Mutations in a nanobody against a KTSC domain-containing protein

The target was a KTSC domain-containing protein from the Bacteroidota/Chlorobiota group, possibly one domain of a longer chain. The site lay along a strand and a neighbouring helix.

Target sequence: MSKEVDSYKLGNIQVIISETDDPNKFNVDCNDGTYHSEFTVRKYEYENYKRHMNQKIKNGYKAQYEEESGDSDNA

Starting nanobody (VHH): DVQLQESGGGLVQAGGSLRLSCAASGSVDLALSAGWWRQAPGKEREFVARIINGDFKILADSVKGRFTISIDSAENTLALQMNRLKPEDTAVYYCFAYDGRRYWGQGTQVTVSS

The predicted pose of the binder on its target:
């Protein structure tokens, strides 16, 4: 059973932070209505480096949409 | 040249599981960005799952909670664990990688019978 610690939006991306069975880690659940992402982060990093984590989330979604073309460049 | 080789496809009953693998030949590092797309007959190719820098995972809503993507950096192989399979998961599954260039595998068939 996990407890929600925080929730917020990064543009269209809903982010939910919750506790895990590891007392030193949070779960990060991201969803923009089309794609879902989920990972863990150390509580120290969340508490002290949240802007970096949020930028990583935004960069990951941006890369996903940019690479969604599906065209192959290899022969 | 870089080649991506999928394996692990097959026929399975609904509710069952399959594990797909993708191995790269050549110099591409799957840990940078790699994933899976699928295409069912008569449908457009559909995104399934992707992993970036070995840790940031993205999944389509339709497979969330059922599929798990992972990478073995030592073996340079990508895996997709597919659980609680449904007939609608039936498709050809393509391995995809990106390292500044886009790479595609030839596909492996997954068929889920009811």

Both chains are numbered sequentially, without an antibody numbering scheme. The target's strand included Tyr35 to Phe39, and its helical residues extended from Lys56 to Glu68. All structures and binding effects here are computed predictions, not experimental findings. Every mutation was in the binder, and each candidate was built from and compared with the best design so far. The starting design had no reliably modelled pose.

(1) Given Ile58→Arg in CDR2 and Tyr103→Ala in CDR3, predicted binding dropped. One mutation added a positive charge and the other removed an aromatic ring. Neither the starting design nor the candidate had a reliable pose, so contacts could not explain the drop.

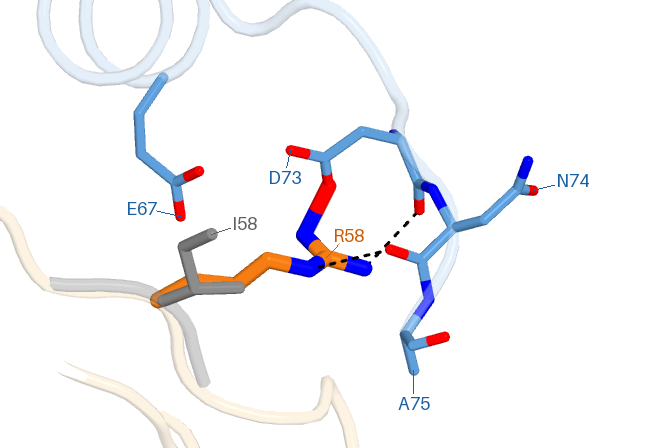
Ile58→Arg near target Glu67, Asp73 and Asn74, with the old binder laid onto the new pose, the old side chain gray, the new one orange and target residues blue. Dashes in these pictures mark polar contacts in a single prediction; the description keeps to bonds found in a majority of the models.

(2) The variant with Ile52→Pro and Leu59→Pro, both in CDR2, was predicted to have lower affinity. Again no dependable pose emerged. Proline restricts the backbone and lacks an amide hydrogen to donate, which may have disturbed this segment.

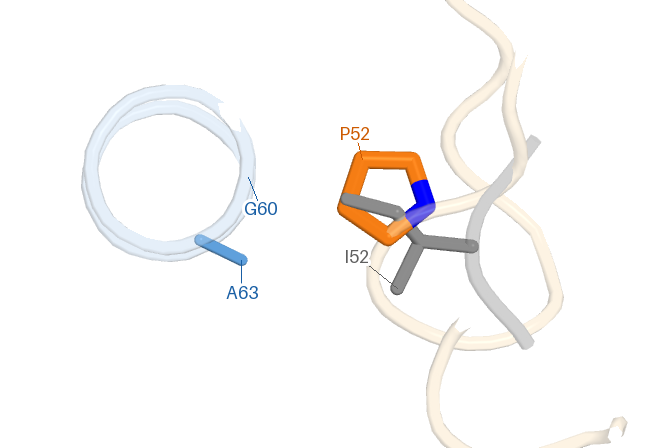
Ile52→Pro with target Gly60 and Ala63.

(3) Lys57→Thr and Ile58→Phe in CDR2 appeared favorable to predicted binding, and both were carried forward. The binder now adopted a defined pose. Thr57 paired backbone to backbone with target Glu38, and its hydroxyl also hydrogen-bonded to that residue's backbone. Phe58 packed against target Ser37, Gly60, Tyr61 and Gln64, bridging strand and helix. Glycine's lack of a side chain plausibly left room for the ring, although the two mutations could not be credited separately.

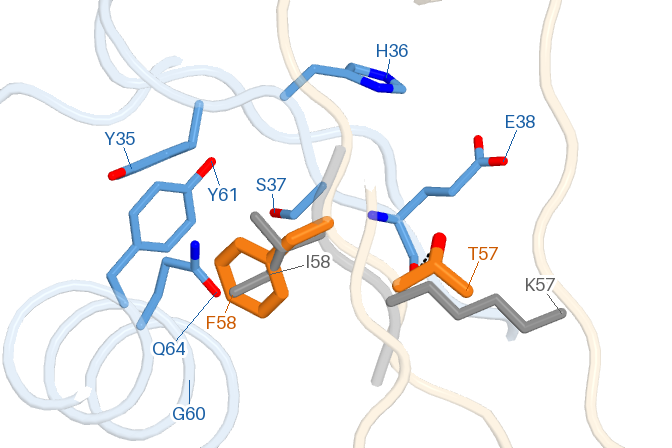
Ile58→Phe and Lys57→Thr with target Ser37, Glu38, Gly60, Tyr61 and Gln64.

(4) As a result of Ile52→Ser in CDR2 and Arg101→Gln in CDR3, predicted affinity was lost. Ile52 had only grazed target Gly60, and Arg101 had made no consistent contact, yet the pose became uncertain. Such sparse contacts did not explain the result, though hydrophobic Ile52 may have helped support CDR2.

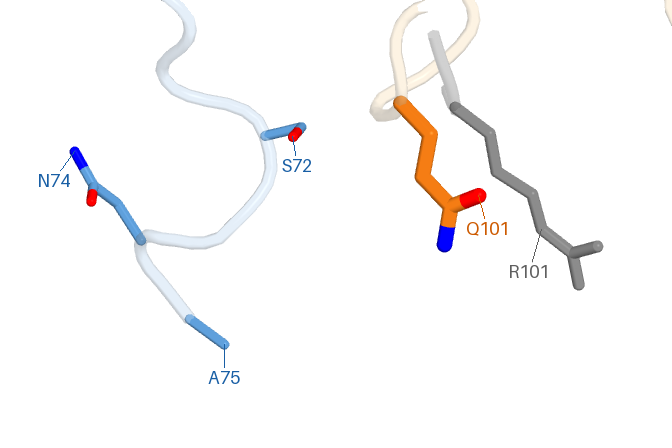
Arg101→Gln with target Ser72, Asn74 and Ala75.

(5) With Phe56→Ile and Phe58→Ile in CDR2, the modelled interface was likely far worse than that of the best design so far. Phe56 had rested against target Ser37, Glu38, Phe39, Lys56, Ile57 and Gly60, while Phe58 had covered the adjoining patch. With both rings gone, no reliable pose remained. Isoleucine kept the hydrophobic character, suggesting that size or shape mattered at one or both positions.

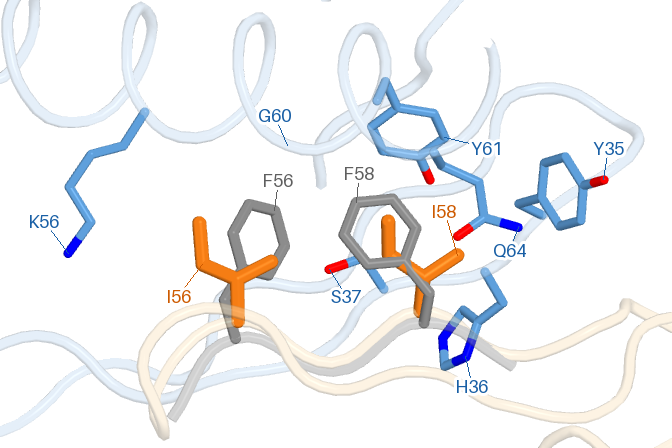
Phe56→Ile and Phe58→Ile with target Ser37, Lys56, Gly60, Tyr61 and Gln64.

(6) With Ser33→Tyr in CDR1 and Arg101→Pro in CDR3, predicted binding came out much weaker. Ser33 had hydrogen-bonded to target Glu67, whereas Arg101 had no persistent partner. The candidate could not be placed with confidence. Tyrosine may have been too bulky for serine's place, or proline may have distorted CDR3.

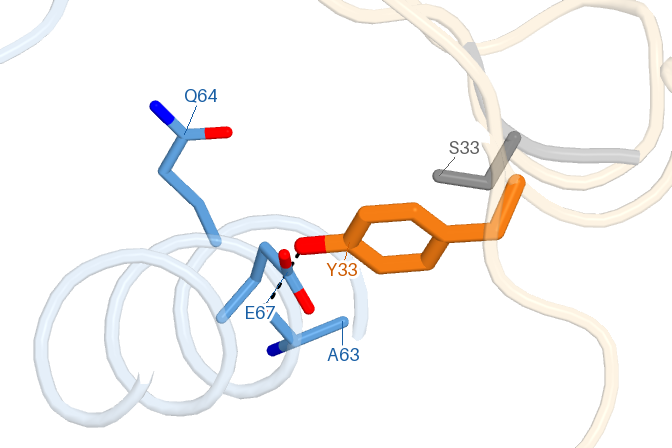
Ser33→Tyr with target Ala63, Gln64 and Glu67.

(7) Given Leu30→Ile in CDR1 and Phe56→Gln in CDR2, predicted binding rose sharply, and both mutations were kept. Position 30 made no consistent target contact before or after. Of the broad patch that Phe56 had touched, Gln56 retained only target Phe39. Elsewhere, the backbone of binder Thr57 gained a hydrogen bond to target Ser37, and binder Arg102 stopped packing against target Glu67. The slimmer, flexible glutamine may have let CDR2 settle against the strand, but an indirect effect of Ile30 could not be excluded.

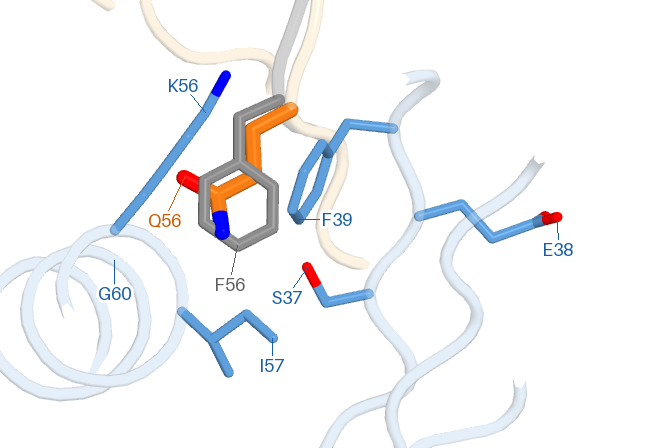
Phe56→Gln with target Ser37, Glu38, Phe39, Lys56, Ile57 and Gly60.

(8) The combination of Thr57→Asn in CDR2 and Phe96→Asn in CDR3 was computed to reduce affinity. Asn57 preserved the backbone's bonds to target Ser37 and Glu38 but lost the side-chain bond to the Glu38 backbone. Position 96 exchanged a marginal contact with target Glu67 for one with Asp71. The loss of threonine's well-placed hydroxyl was a plausible cause, as was removal of the ring at 96.

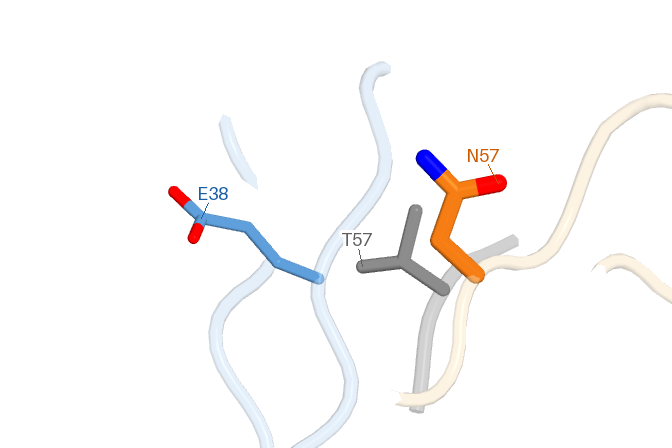
Thr57→Asn with target Glu38.

(9) Phe58→Leu in CDR2 and Phe96→Glu in CDR3 seemed unfavorable to predicted binding. Leu58 packed against the same target residues as phenylalanine, but Glu96 placed a negative charge close to target Glu67. Binder Arg50 lost its hydrogen bond to the backbone of target Ala63 and its packing on Gln64, while binder Gln56 gained a bond to the backbone of target Lys56. Repulsion between the glutamates may have unsettled the contacts along the helix.

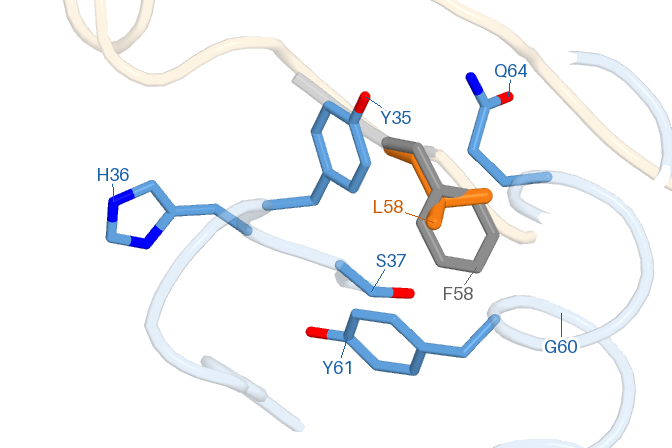
Phe58→Leu with target Ser37, Gly60, Tyr61 and Gln64.

(10) Following Arg50→His in CDR2 and Phe96→Tyr in CDR3, computed affinity fell. Arg50 had packed against and hydrogen-bonded to target Ala63 and Gln64. His50 kept Gln64, lost Ala63 and bonded to Glu67. Tyr96, binder Ser33 and binder Arg102 also gained hydrogen bonds to target Glu67, and Arg102 packed against Gly70. These additions evidently did not compensate, perhaps because histidine lacked arginine's reach and dependable positive charge.

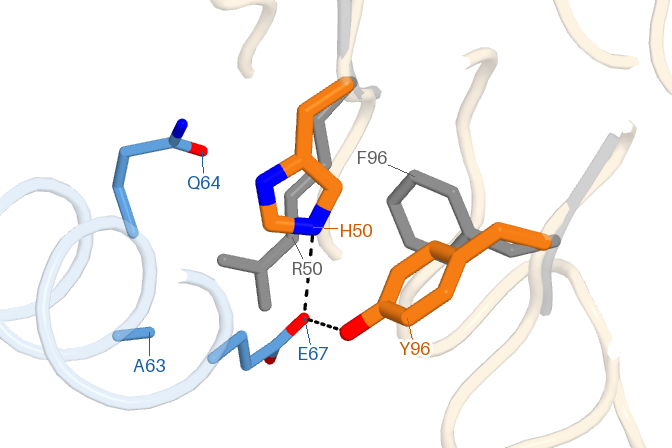
Arg50→His and Phe96→Tyr with target Ala63, Gln64 and Glu67.

(11) For Gln56→Ile and Phe58→Ile in CDR2, the predicted interface was likely much poorer than that of the best design so far. Gln56 had touched target Phe39, and Phe58 had spanned strand and helix. As with the same isoleucine pair in candidate 5, the pose was no longer dependable. Branching next to the backbone may have fitted poorly at either position.

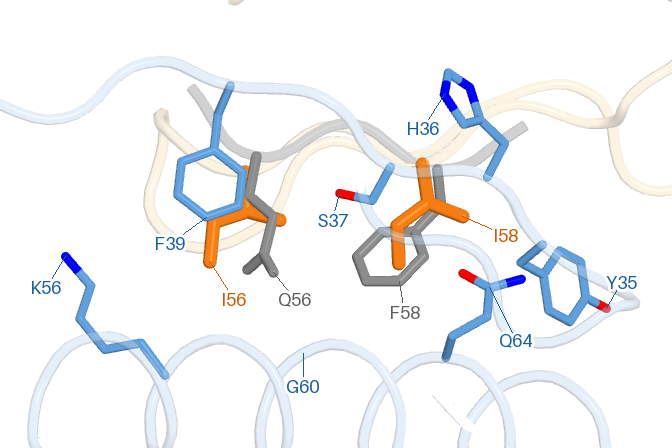
Phe58→Ile and Gln56→Ile with target Ser37, Phe39, Lys56, Gly60 and Gln64.

(12) With Phe58→Leu and Leu59→Tyr in CDR2, predicted binding came out about equal to the best design so far, which was retained. Leu58 packed against target Ser37, Gly60 and Tyr61 but not Gln64. Tyr59 kept leucine's backbone pairing with target His36, an interaction that needs no particular side chain. Binder Gln56 again bonded to the backbone of target Lys56. Unless Tyr59 offset a loss, leucine was tolerated at 58, pointing to Glu96 as the likelier liability in candidate 9.

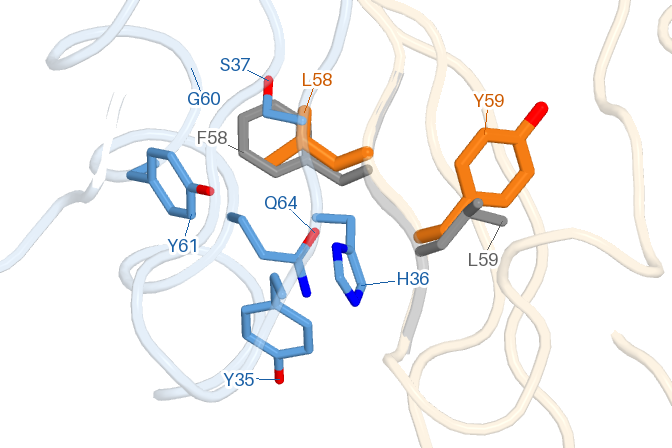
Phe58→Leu and Leu59→Tyr with target His36, Ser37, Gly60, Tyr61 and Gln64.

(13) Given Val28→Ile in CDR1 and Ile52→Leu in CDR2, predicted binding rose, and both mutations were adopted. Position 28 had no lasting target contact in either form. Leu52 brushed target Ala63 as well as Gly60, which isoleucine had already grazed. Binder Arg50 lost its bond to the Ala63 backbone and, in this design, formed a salt bridge with target Glu67. A subtle adjustment against the helix was possible, but the mutated residues' light contacts did not account for the gain.

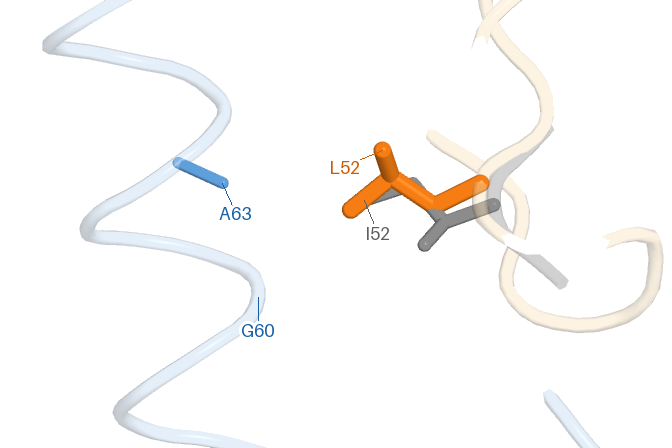
Ile52→Leu with target Gly60 and Ala63.

(14) The variant with Arg50→Leu and Thr57→Tyr in CDR2 was predicted to reduce affinity greatly, and it had no reliable pose. Leucine could reproduce neither Arg50's hydrogen bond to target Gln64 nor its salt bridge with Glu67. Tyrosine replaced the small hydroxyl-bearing side chain beside target Glu38 with a large ring. The pair therefore probably disrupted the hold on both helix and strand.

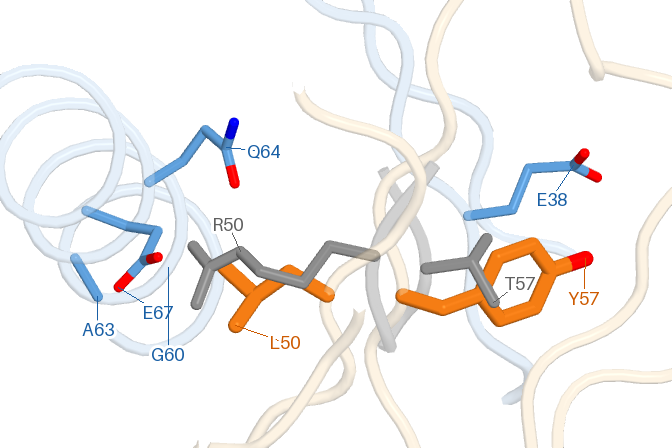
Thr57→Tyr and Arg50→Leu with target Glu38, Ala63, Gln64 and Glu67.

(15) Phe58→Val in CDR2 and Phe96→Lys in CDR3 appeared strongly unfavorable to predicted binding. Val58 touched target Tyr35 and Gln64 but gave up Ser37, Gly60 and Tyr61. Lys96 formed a salt bridge with target Glu67, which Phe96 had only grazed. Binder Arg50 lost its packing against target Gln64 and Glu67, and binder Phe47 replaced Trp37 against target Glu68. Valine was probably too short to fill the space between strand and helix, and the new charge pair did not rescue the candidate.

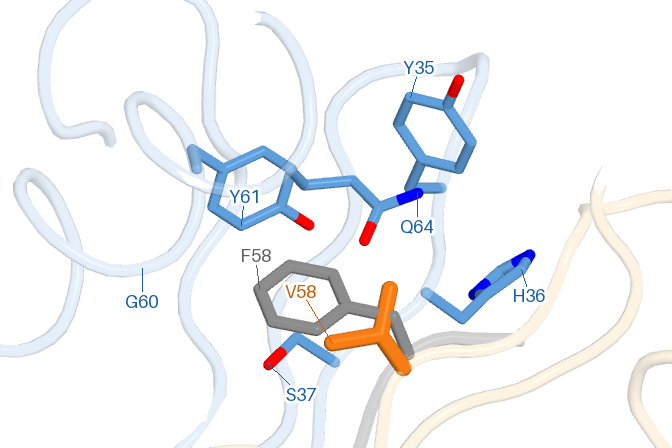
Phe58→Val with target Tyr35, Ser37, Gly60, Tyr61 and Gln64.

(16) As a result of Arg50→Ser in CDR2 and Phe96→Tyr in CDR3, predicted affinity declined. Ser50 kept a hydrogen bond to target Gln64 but lost arginine's packing and its salt bridge with Glu67. Tyr96 both bonded to and packed against target Glu67. Shortening residue 50 was a plausible cause, although Tyr96, shared with candidate 10, may also have contributed.

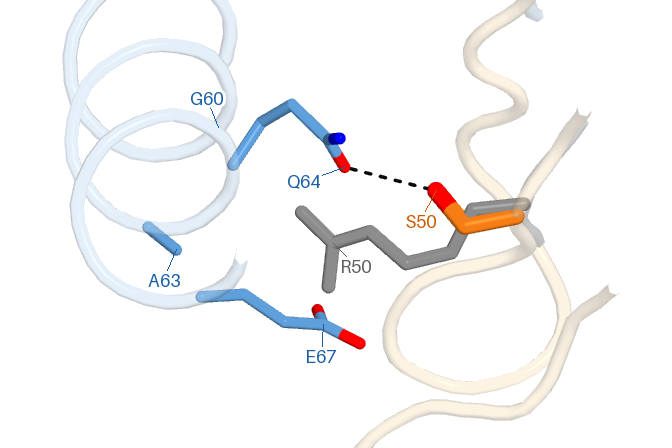
Arg50→Ser with target Gly60, Ala63, Gln64 and Glu67.

Candidate 13 was the best design overall, carrying Val28→Ile, Leu30→Ile, Ile52→Leu, Phe56→Gln, Lys57→Thr and Ile58→Phe. Its predicted binding was far better than that of the starting design, and its interface was modelled with moderate confidence.

Final sequence: DVQLQESGGGLVQAGGSLRLSCAASGSIDIALSAGWWRQAPGKEREFVARILNGDQTFLADSVKGRFTISIDSAENTLALQMNRLKPEDTAVYYCFAYDGRRYWGQGTQVTVSS

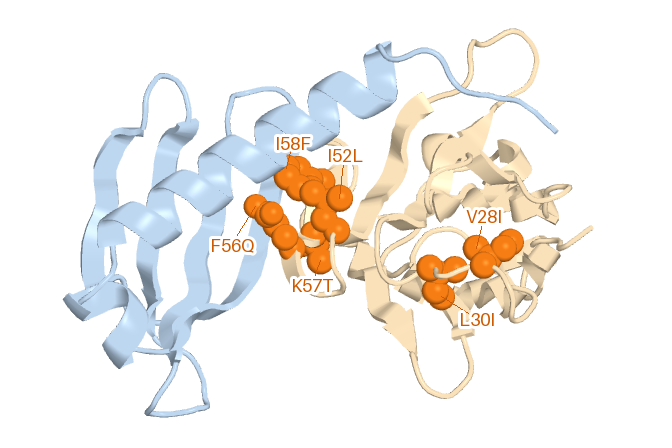
The final complex, with the target pale blue, the binder pale orange and side chains that differ from the start as orange spheres.

For this target, the predictions favored a CDR2 that paired with the strand and also reached the helix. Binder Thr57 and Leu59 made backbone bonds to target Glu38 and His36, with threonine's small hydroxyl adding a further bond. Position 58 called for a substantial hydrophobic side chain over target Gly60 and Tyr61, with phenylalanine retained and leucine apparently tolerated. The best design had flexible glutamine at 56 and leucine at 52, although each arrived with a CDR1 mutation.

Along the helix, the predictions favored long, positively charged Arg50 against target Gln64 and Glu67, with binder Ser33 and Arg102 also engaging Glu67. Binder Asp55 formed a salt bridge with target Lys56. In the framework, Trp37 packed against target Glu68, Phe47 against Tyr35 and Gln64, and Lys64 against His36.

Because mutations came in pairs, the features to avoid remained inferences. The predictions disfavored candidates with isoleucine or valine at 58, shorter side chains at 50, larger ones at 57, or prolines in the CDRs. No candidate that replaced Phe96 improved, and an acidic residue there faced the like charge of target Glu67. Extra polar contacts to Glu67 were not enough to raise predicted binding when the packing at 50 or 58 was reduced.